Antibody substitutions against an Eggerthellaceae LysR-type protein

A glutamate on one of the target's helices sits among serine, glycine, arginine and tyrosine residues of the starting antibody's CDR-H2 loop. It belongs to a mostly helical site on an HTH LysR-type domain-containing protein from Eggerthellaceae. All structures and binding effects described here are predicted by computer, not measured in a laboratory.

Target: MLLRQIQCFCAVCETGSFTKAAQSLYITQSAVSQQMKNLETDLGVSLFKRGGRNLSLSNAGKRFYEETSTILAQIDTAKKNAHQVGEEAGELIK

Starting antibody Fv: VH: EVQLLESGGGLVQPGGSLRLSCAASGFDFDIKTMSWVRQAPGKGLEWVSAISGSGRYIYYADSVKGRFTISRDNSKNTLYLQMNSLRAEDTAVYYCVKLGGIPGYYYSHTFDSWGRGTTVTVSS VL: QSVLTQPPSVSEAPGQRVTIACSGSSSNIGRSDVSWYQQLPGKAPTLLIYYKNKRPSGVSDRFSGSKSGTSASLAISGLQSEDEADYYCAAADLSLRTGVFGGGTKVTVL

Structure prediction before any mutation:
Amino acid sequence: MLLRQIQCFCAVCETGSFTKAAQSLYITQSAVSQQMKNLETDLGVSLFKRGGRNLSLSNAGKRFYEETSTILAQIDTAKKNAHQVGEEAGELIK
Amino acid sequence: EVQLLESGGGLVQPGGSLRLSCAASGFDFDIKTMSWVRQAPGKGLEWVSAISGSGRYIYYADSVKGRFTISRDNSKNTLYLQMNSLRAEDTAVYYCVKLGGIPGYYYSHTFDSWGRGTTVTVSS
Amino acid sequence: QSVLTQPPSVSEAPGQRVTIACSGSSSNIGRSDVSWYQQLPGKAPTLLIYYKNKRPSGVSDRFSGSKSGTSASLAISGLQSEDEADYYCAAADLSLRTGVFGGGTKVTVL
Repeated sequence: MLLRQIQCFCAVCETGSFTKAAQSLYITQSAVSQQMKNLETDLGVSLFKRGGRNLSLSNAGKRFYEETSTILAQIDTAKKNAHQVGEEAGELIK
Repeated sequence: EVQLLESGGGLVQPGGSLRLSCAASGFDFDIKTMSWVRQAPGKGLEWVSAISGSGRYIYYADSVKGRFTISRDNSKNTLYLQMNSLRAEDTAVYYCVKLGGIPGYYYSHTFDSWGRGTTVTVSS
Repeated sequence: QSVLTQPPSVSEAPGQRVTIACSGSSSNIGRSDVSWYQQLPGKAPTLLIYYKNKRPSGVSDRFSGSKSGTSASLAISGLQSEDEADYYCAAADLSLRTGVFGGGTKVTVL
């Protein structure tokens, strides 16, 4: 399971569309679709409901979105904290 | 189109209780974080509370902790705010707000859709 | 008392440019994007600026946002009478784990 797959999944959930998620991530819709298929295989569960015309999350998908969006926010906090500490210590990279 | 419609406001005495409701439509309610934001007469916006899509994560402003309870019923697409032990300083317009992620920028929570508000007046 | 600090009012003549400051801390503006809200008299707030400097559909490009360190600014160029409103900045606060608002700035067109 890769962080990029989780980022892609959260973008799909937030936009409600593989196409819009692909646009926001600057990749193709087929790349998004493949990342979601790989993520579901890695987890061993379906994150999306099958057979619908509109995109919808499974129950596992809704739970995974809520948990992973929290994790990604914590990762962003860690990045910003590291950058702030590095700035104060004169360790920034140009 | 996102629609948020608040109800349940009114006049209440100090120490009293009210329950606010917000009917939501036009988006996938059960995965979106919802919030209450209030505005006292002639004053600015004050965040009150937020609740995650499942209801598992709940947050309160210090000014309302222990007195207010946020909840949601995802089967009815409805957000609630139970307000107990009301005080004069709780007098405000209460807005139901949908928090949004920017597509591809899931760290950037915004108050992207607002209801028109419901008025709560706490007066002797 | 708001978590983010804004001037209470600003004013300028029609056609001119006005800026609104928003000051925060390392727990909010220093670590999150700033959003801006317009509240017309008697109306609910509406989203004006989000994620750096993006605008929702229907918002004029006369509105722009910027951020540096723990401070942010909203600029309104070509000031018009319909821009008379209260303007609020907001950010996520990582210590409070929710959104926080500025105190609001009333814009007056002279």

Antibody residues are marked VH or VL and numbered sequentially along each chain; all other residues are the target's. Each variant is built on, and compared with, the best design so far, called the template.

Variant 1. VH Asp30 to Gly (CDR-H1) and VH Pro103 to Thr (CDR-H3) give a predicted loss. In the template, VH Asp30 forms a salt bridge with Lys62, and VH Pro103 rests on Thr15. Glycine cannot supply that charge, a plausible cost, but the variant's placement is too uncertain to reveal new contacts.

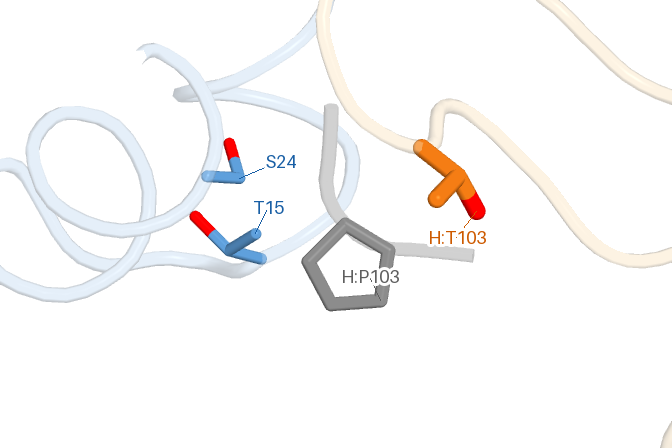
VH Pro103 to Thr near Thr15 and Ser24, with the old side chain gray, the new one orange and target residues blue. Dashes in these pictures mark polar contacts in a single prediction; the description keeps to bonds found in a majority of the models.

Variant 2. VH Ser54 to Arg, VH Pro103 to Asn and VL Arg31 to Leu are predicted to be harmful. VH Ser54, in CDR-H2, hydrogen-bonds to Glu66, the glutamate introduced above. VL Arg31, in CDR-L1, bonds to Lys80 through its backbone and also to Asn81 and Gln84. Leucine's side chain cannot hydrogen-bond, and arginine may crowd Glu66, though no reliable complex emerges to check this.

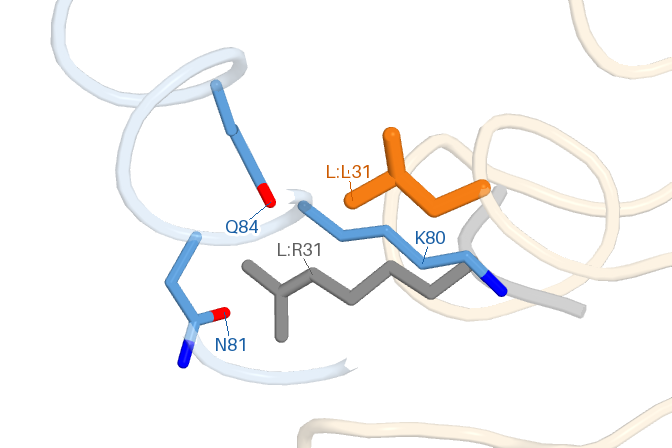
VL Arg31 to Leu beside Lys80, Asn81 and Gln84.

Variant 3. In CDR-H3, VH Leu99 to Ser, VH Pro103 to Gly and VH Gly104 to Ser bring a predicted gain and make a new template. The antibody shifts: VH Gly103 and VH Ser104 graze the helix around Ser69 and Ala73, while VH position 99 still has no lasting contact. VH Ile102 now packs against Ala11 and Glu14, and VH Tyr105 hydrogen-bonds to Thr77. These contacts seem to outweigh those lost between VH Tyr107 and Ala73 and between VL Arg31 and Lys80. Moving the flexible glycine may let the loop settle differently.

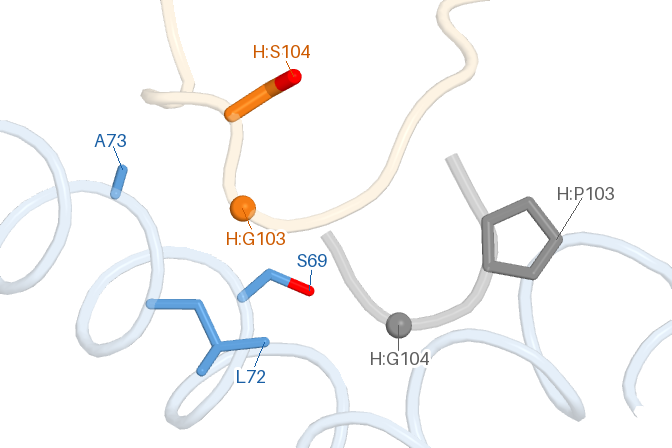
VH Pro103 to Gly and VH Gly104 to Ser near Ser69, Leu72 and Ala73, with the old binder laid onto the new pose.

Variant 4. VH His109 to Met, VH Asp112 to Asn and VL Asp33 to Pro are predicted to be advantageous and are carried forward. Neither CDR-H3 position engages the target steadily, before or after. VL Asp33, in CDR-L1, pairs with Lys80 but also lies near the like-charged Asp76. Proline gives up both interactions, and VL Arg31 regains its backbone bond to Lys80. Relief of repulsion may contribute, although no substitution is tested alone.

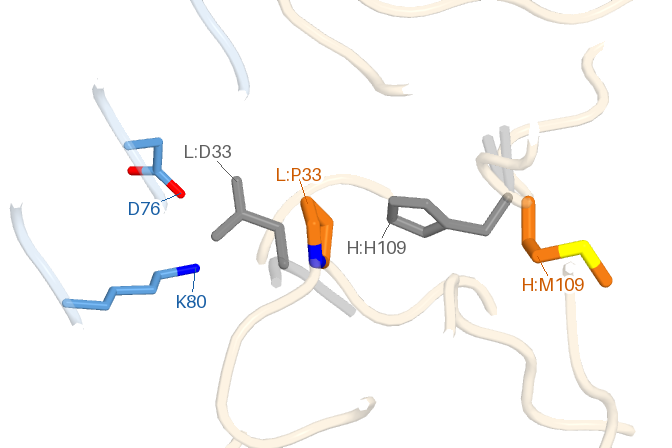
VL Asp33 to Pro and VH His109 to Met, with Asp76 and Lys80.

Variant 5. With VH Tyr106 to Val and VL Leu94 to Ile comes a predicted gain, and both enter the template. VH Tyr106 packs and hydrogen-bonds at Glu66 and Thr70, whereas valine makes no steady contact. In CDR-L3, isoleucine only brushes Thr77, where leucine packs. These losses do not explain the gain, but VH Ser104 acquires a backbone hydrogen bond to Ser69, so removing the ring may help CDR-H3 seat itself.

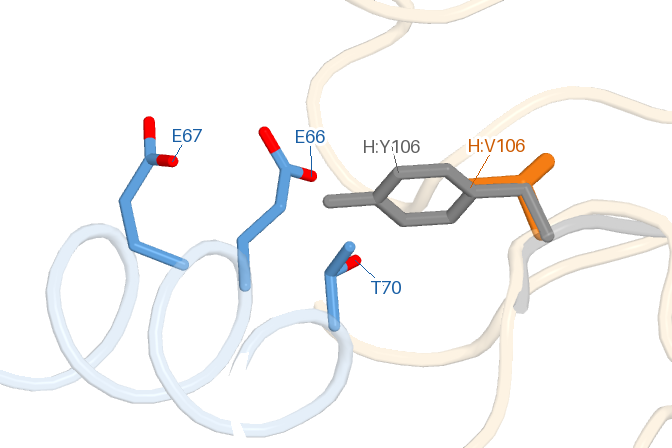
VH Tyr106 to Val beside Glu66, Glu67 and Thr70.

Variant 6. VH Asp30 to Gly, VH Ser52 to Asp and VH Gly101 to Leu cause a large predicted loss, with no dependable binding arrangement. Besides removing the charge that pairs with Lys62, they put a carboxylate where VH Ser52 hydrogen-bonds to Glu66, inviting repulsion. Leucine also adds bulk in CDR-H3, where the VH Gly101 backbone bonds to Glu14.

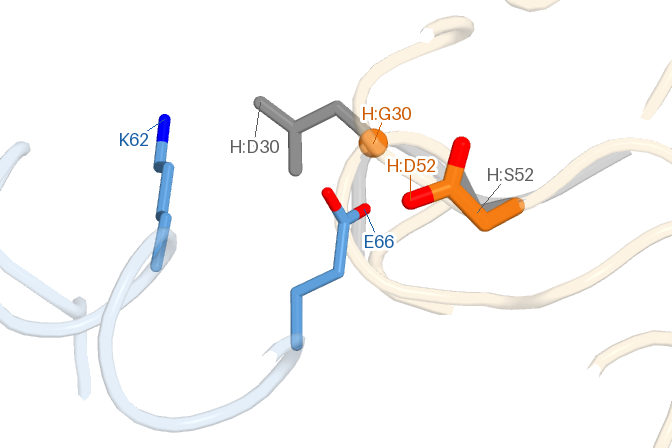
VH Ser52 to Asp and VH Asp30 to Gly with Lys62 and Glu66, laid onto the earlier design's pose.

Variant 7. VH Ile31 to Ser, VH Tyr57 to Ile and VH Tyr105 to Asp are predicted to be severely damaging. VH Ile31, in CDR-H1, nestles among Cys13, Leu57, Lys62 and Tyr65. VH Tyr57, in CDR-H2, lies on Glu66 and hydrogen-bonds to Glu67, while VH Tyr105 covers Thr70, Ala73 and Gln74 and bonds to Thr77. The smaller replacements probably sacrifice packing, though their positions remain unresolved.

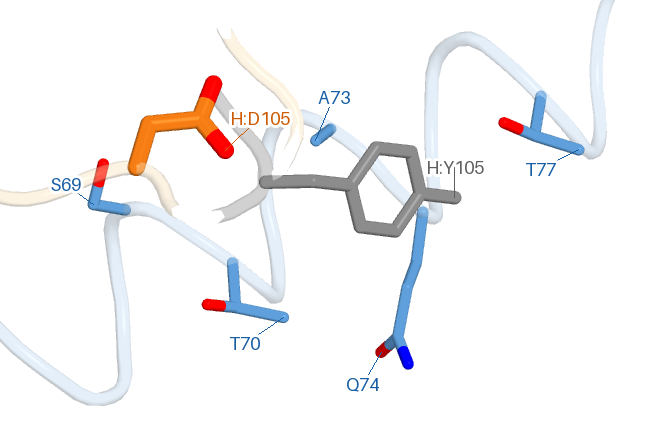
VH Tyr105 to Asp near Thr70, Ala73, Gln74 and Thr77, laid onto the earlier design's pose.

Variant 8. VH Asp30 to Gln, VH Ser104 to Leu and VL Arg31 to Ser lead to a large predicted loss. No convincing complex results. Glutamine lacks the charge to pair with Lys62, leucine may obstruct the close backbone approach to Ser69, and serine is probably too short to span Asn81 and Gln84.

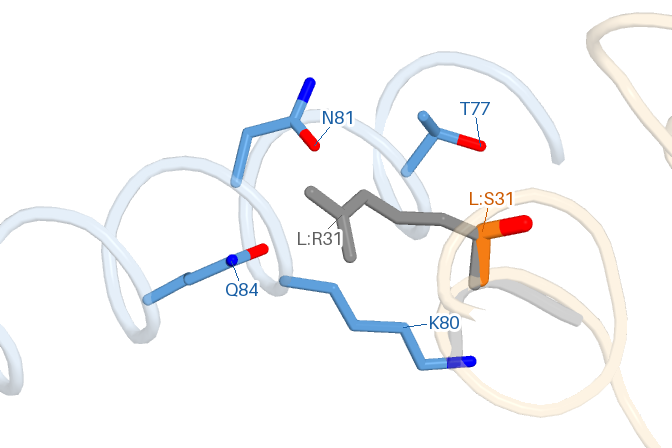
VL Arg31 to Ser near Lys80, Asn81 and Gln84, laid onto the earlier design's pose.

Variant 9. The CDR-H2 pair VH Ser52 to Thr and VH Arg56 to Gln is predicted to be very harmful. VH Arg56 forms a salt bridge with Glu66 and packs against Arg63 despite their shared charge. Glutamine removes attraction and repulsion alike, while threonine keeps a hydroxyl but adds a methyl. The docking becomes uncertain, suggesting that Glu66 needs the charge, the snug serine, or both.

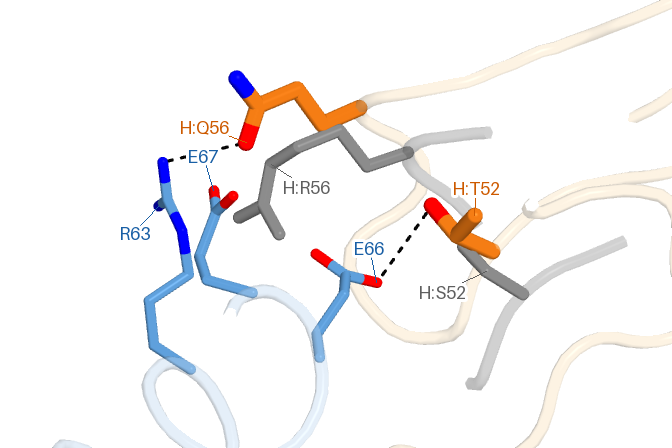
VH Arg56 to Gln and VH Ser52 to Thr beside Arg63, Glu66 and Glu67.

Variant 10. A large predicted loss follows VH Ile31 to Trp, VH Gly53 to Tyr and VH Arg56 to Trp. The template's VH Gly53 bonds to Glu66 through its backbone, and VH Ile31 already has close neighbours. Large rings may not fit these spaces, and the charge paired with Glu66 disappears. The model finds no trustworthy fit.

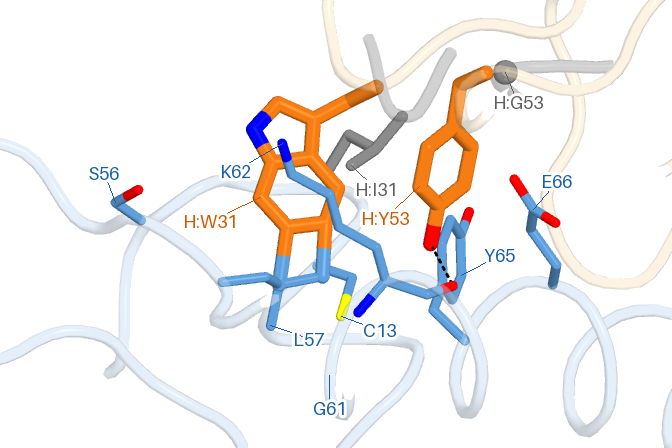
VH Ile31 to Trp and VH Gly53 to Tyr among Cys13, Leu57, Lys62, Tyr65 and Glu66.

Variant 11. VH Ile102 to Tyr, VH Tyr105 to Leu and VH Asn112 to Gly are predicted to be highly damaging. Tyrosine may be too large where VH Ile102 meets Cys10, Ala11 and Glu14, and leucine lacks a hydroxyl for Thr77. VH Asn112 only skims Glu14. With the variant's orientation in doubt, the causes cannot be separated.

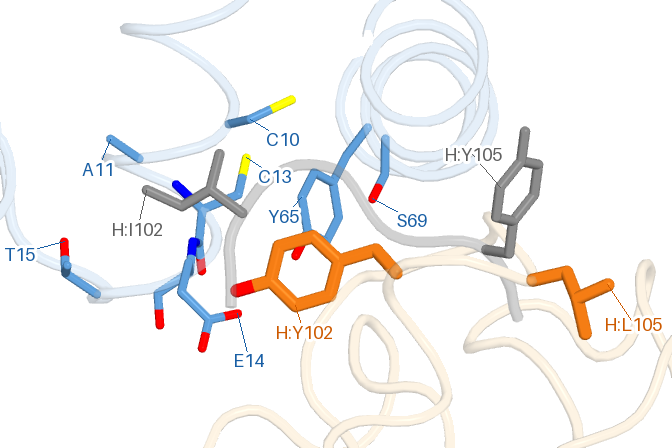
VH Ile102 to Tyr and VH Tyr105 to Leu with Cys10, Ala11, Glu14 and Ser69, laid onto the earlier design's pose.

Variant 12. VH Gly101 to Gln and VL Gly30 to Arg yield a predicted loss. In CDR-L1, where glycine scarcely reaches Lys80, arginine adds a hydrogen bond to Gln84 and a salt bridge with Glu87. VH Gln101, however, loses the backbone bond to Glu14, which may matter more than the new contacts at the site's edge.

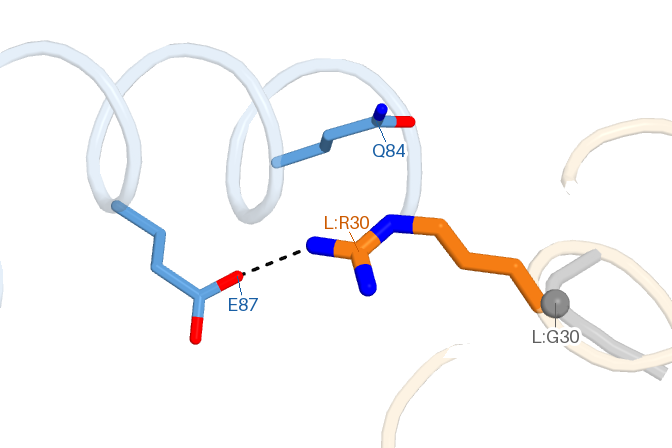
VL Gly30 to Arg beside Gln84 and Glu87.

Variant 13. VH Gly101 to Arg, VH Ile102 to Leu and VH Ser104 to Thr produce a large predicted loss. Leucine keeps isoleucine's packing partners, but threonine loses the backbone bonds to Ser69. Despite its complementary charge, arginine hardly meets Glu14, and VH Lys32 also loses its bond to that residue's backbone. The added bulk probably displaces CDR-H3.

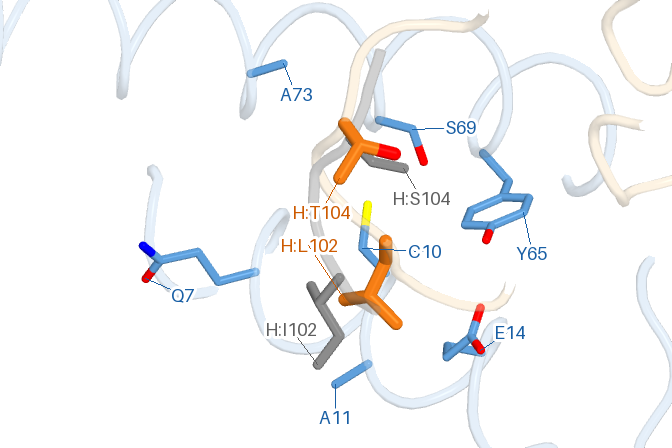
VH Ile102 to Leu and VH Ser104 to Thr near Cys10, Ala11, Glu14, Ser69 and Ala73.

Variant 14. VH Asp30 to Val and VH Gly101 to Phe are predicted to be strongly harmful. Valine cannot form the Lys62 salt bridge, and phenylalanine may prevent the backbone from reaching Glu14. Both are inferences, since the antibody has no well-defined placement.

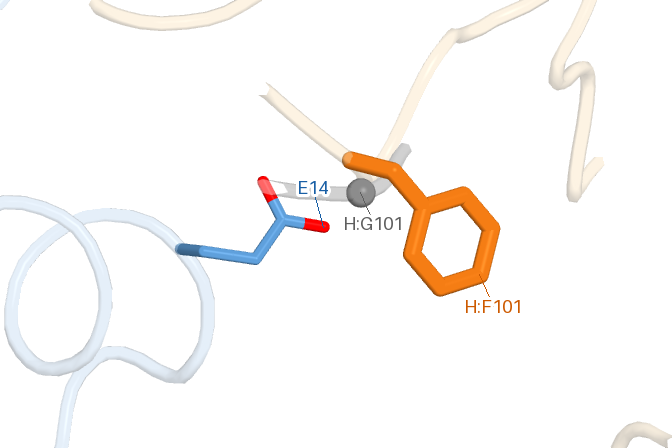
VH Gly101 to Phe beside Glu14, laid onto the earlier design's pose.

Variant 15. For VH Ile31 to Pro with VH Gly101 to Leu, the result is a large predicted loss. Proline restricts the backbone and may fill the space between Leu57 and Tyr65 poorly, while leucine may crowd Glu14. The modelled complex is too uncertain to confirm either idea.

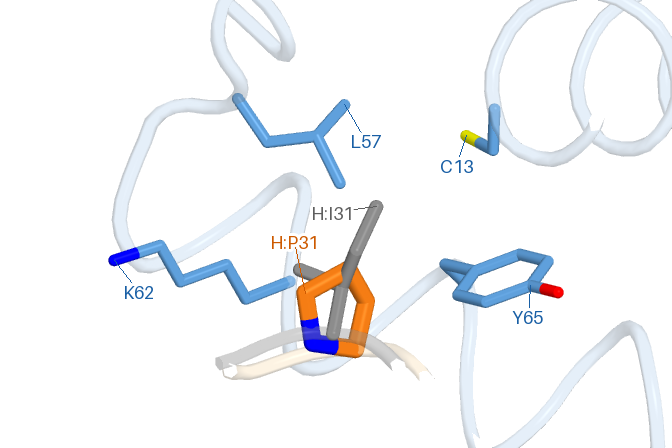
VH Ile31 to Pro among Cys13, Leu57, Lys62 and Tyr65.

The best design is variant 5, which also carries the substitutions of variants 3 and 4. It shows a large predicted gain over the start, with a confidently modelled interface.

Final design: VH: EVQLLESGGGLVQPGGSLRLSCAASGFDFDIKTMSWVRQAPGKGLEWVSAISGSGRYIYYADSVKGRFTISRDNSKNTLYLQMNSLRAEDTAVYYCVKSGGIGSYVYSMTFNSWGRGTTVTVSS VL: QSVLTQPPSVSEAPGQRVTIACSGSSSNIGRSPVSWYQQLPGKAPTLLIYYKNKRPSGVSDRFSGSKSGTSASLAISGLQSEDEADYYCAAADISLRTGVFGGGTKVTVL

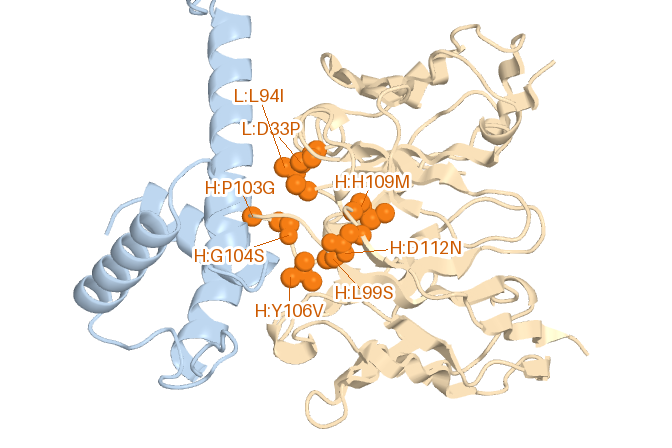
The final complex, with the target pale blue, the binder pale orange and side chains that differ from the start as orange spheres.

The predictions favor surrounding Glu66 with small hydrogen-bonding residues at VH 52 to 54, a positive charge at VH 56 and tyrosine at VH 57. They favor an acid at VH 30 for Lys62, and medium-sized aliphatic side chains at VH 31 and 102 for the patches around Tyr65 and Ala11. VH Lys32 pairs with Glu14, VH Tyr105 reaches Thr77, and the long, polar VL Arg31 serves Asn81 and Gln84.

Because substitutions always come in groups, these preferences are inferred. The predictions favor keeping VH Gly101 and VH Ser104 small, so their backbones can reach Glu14 and Ser69. They argue against bulk at VH 53 and 106, acids facing Glu66 or Asp76, and trading the bond to Glu14 for contacts at the rim.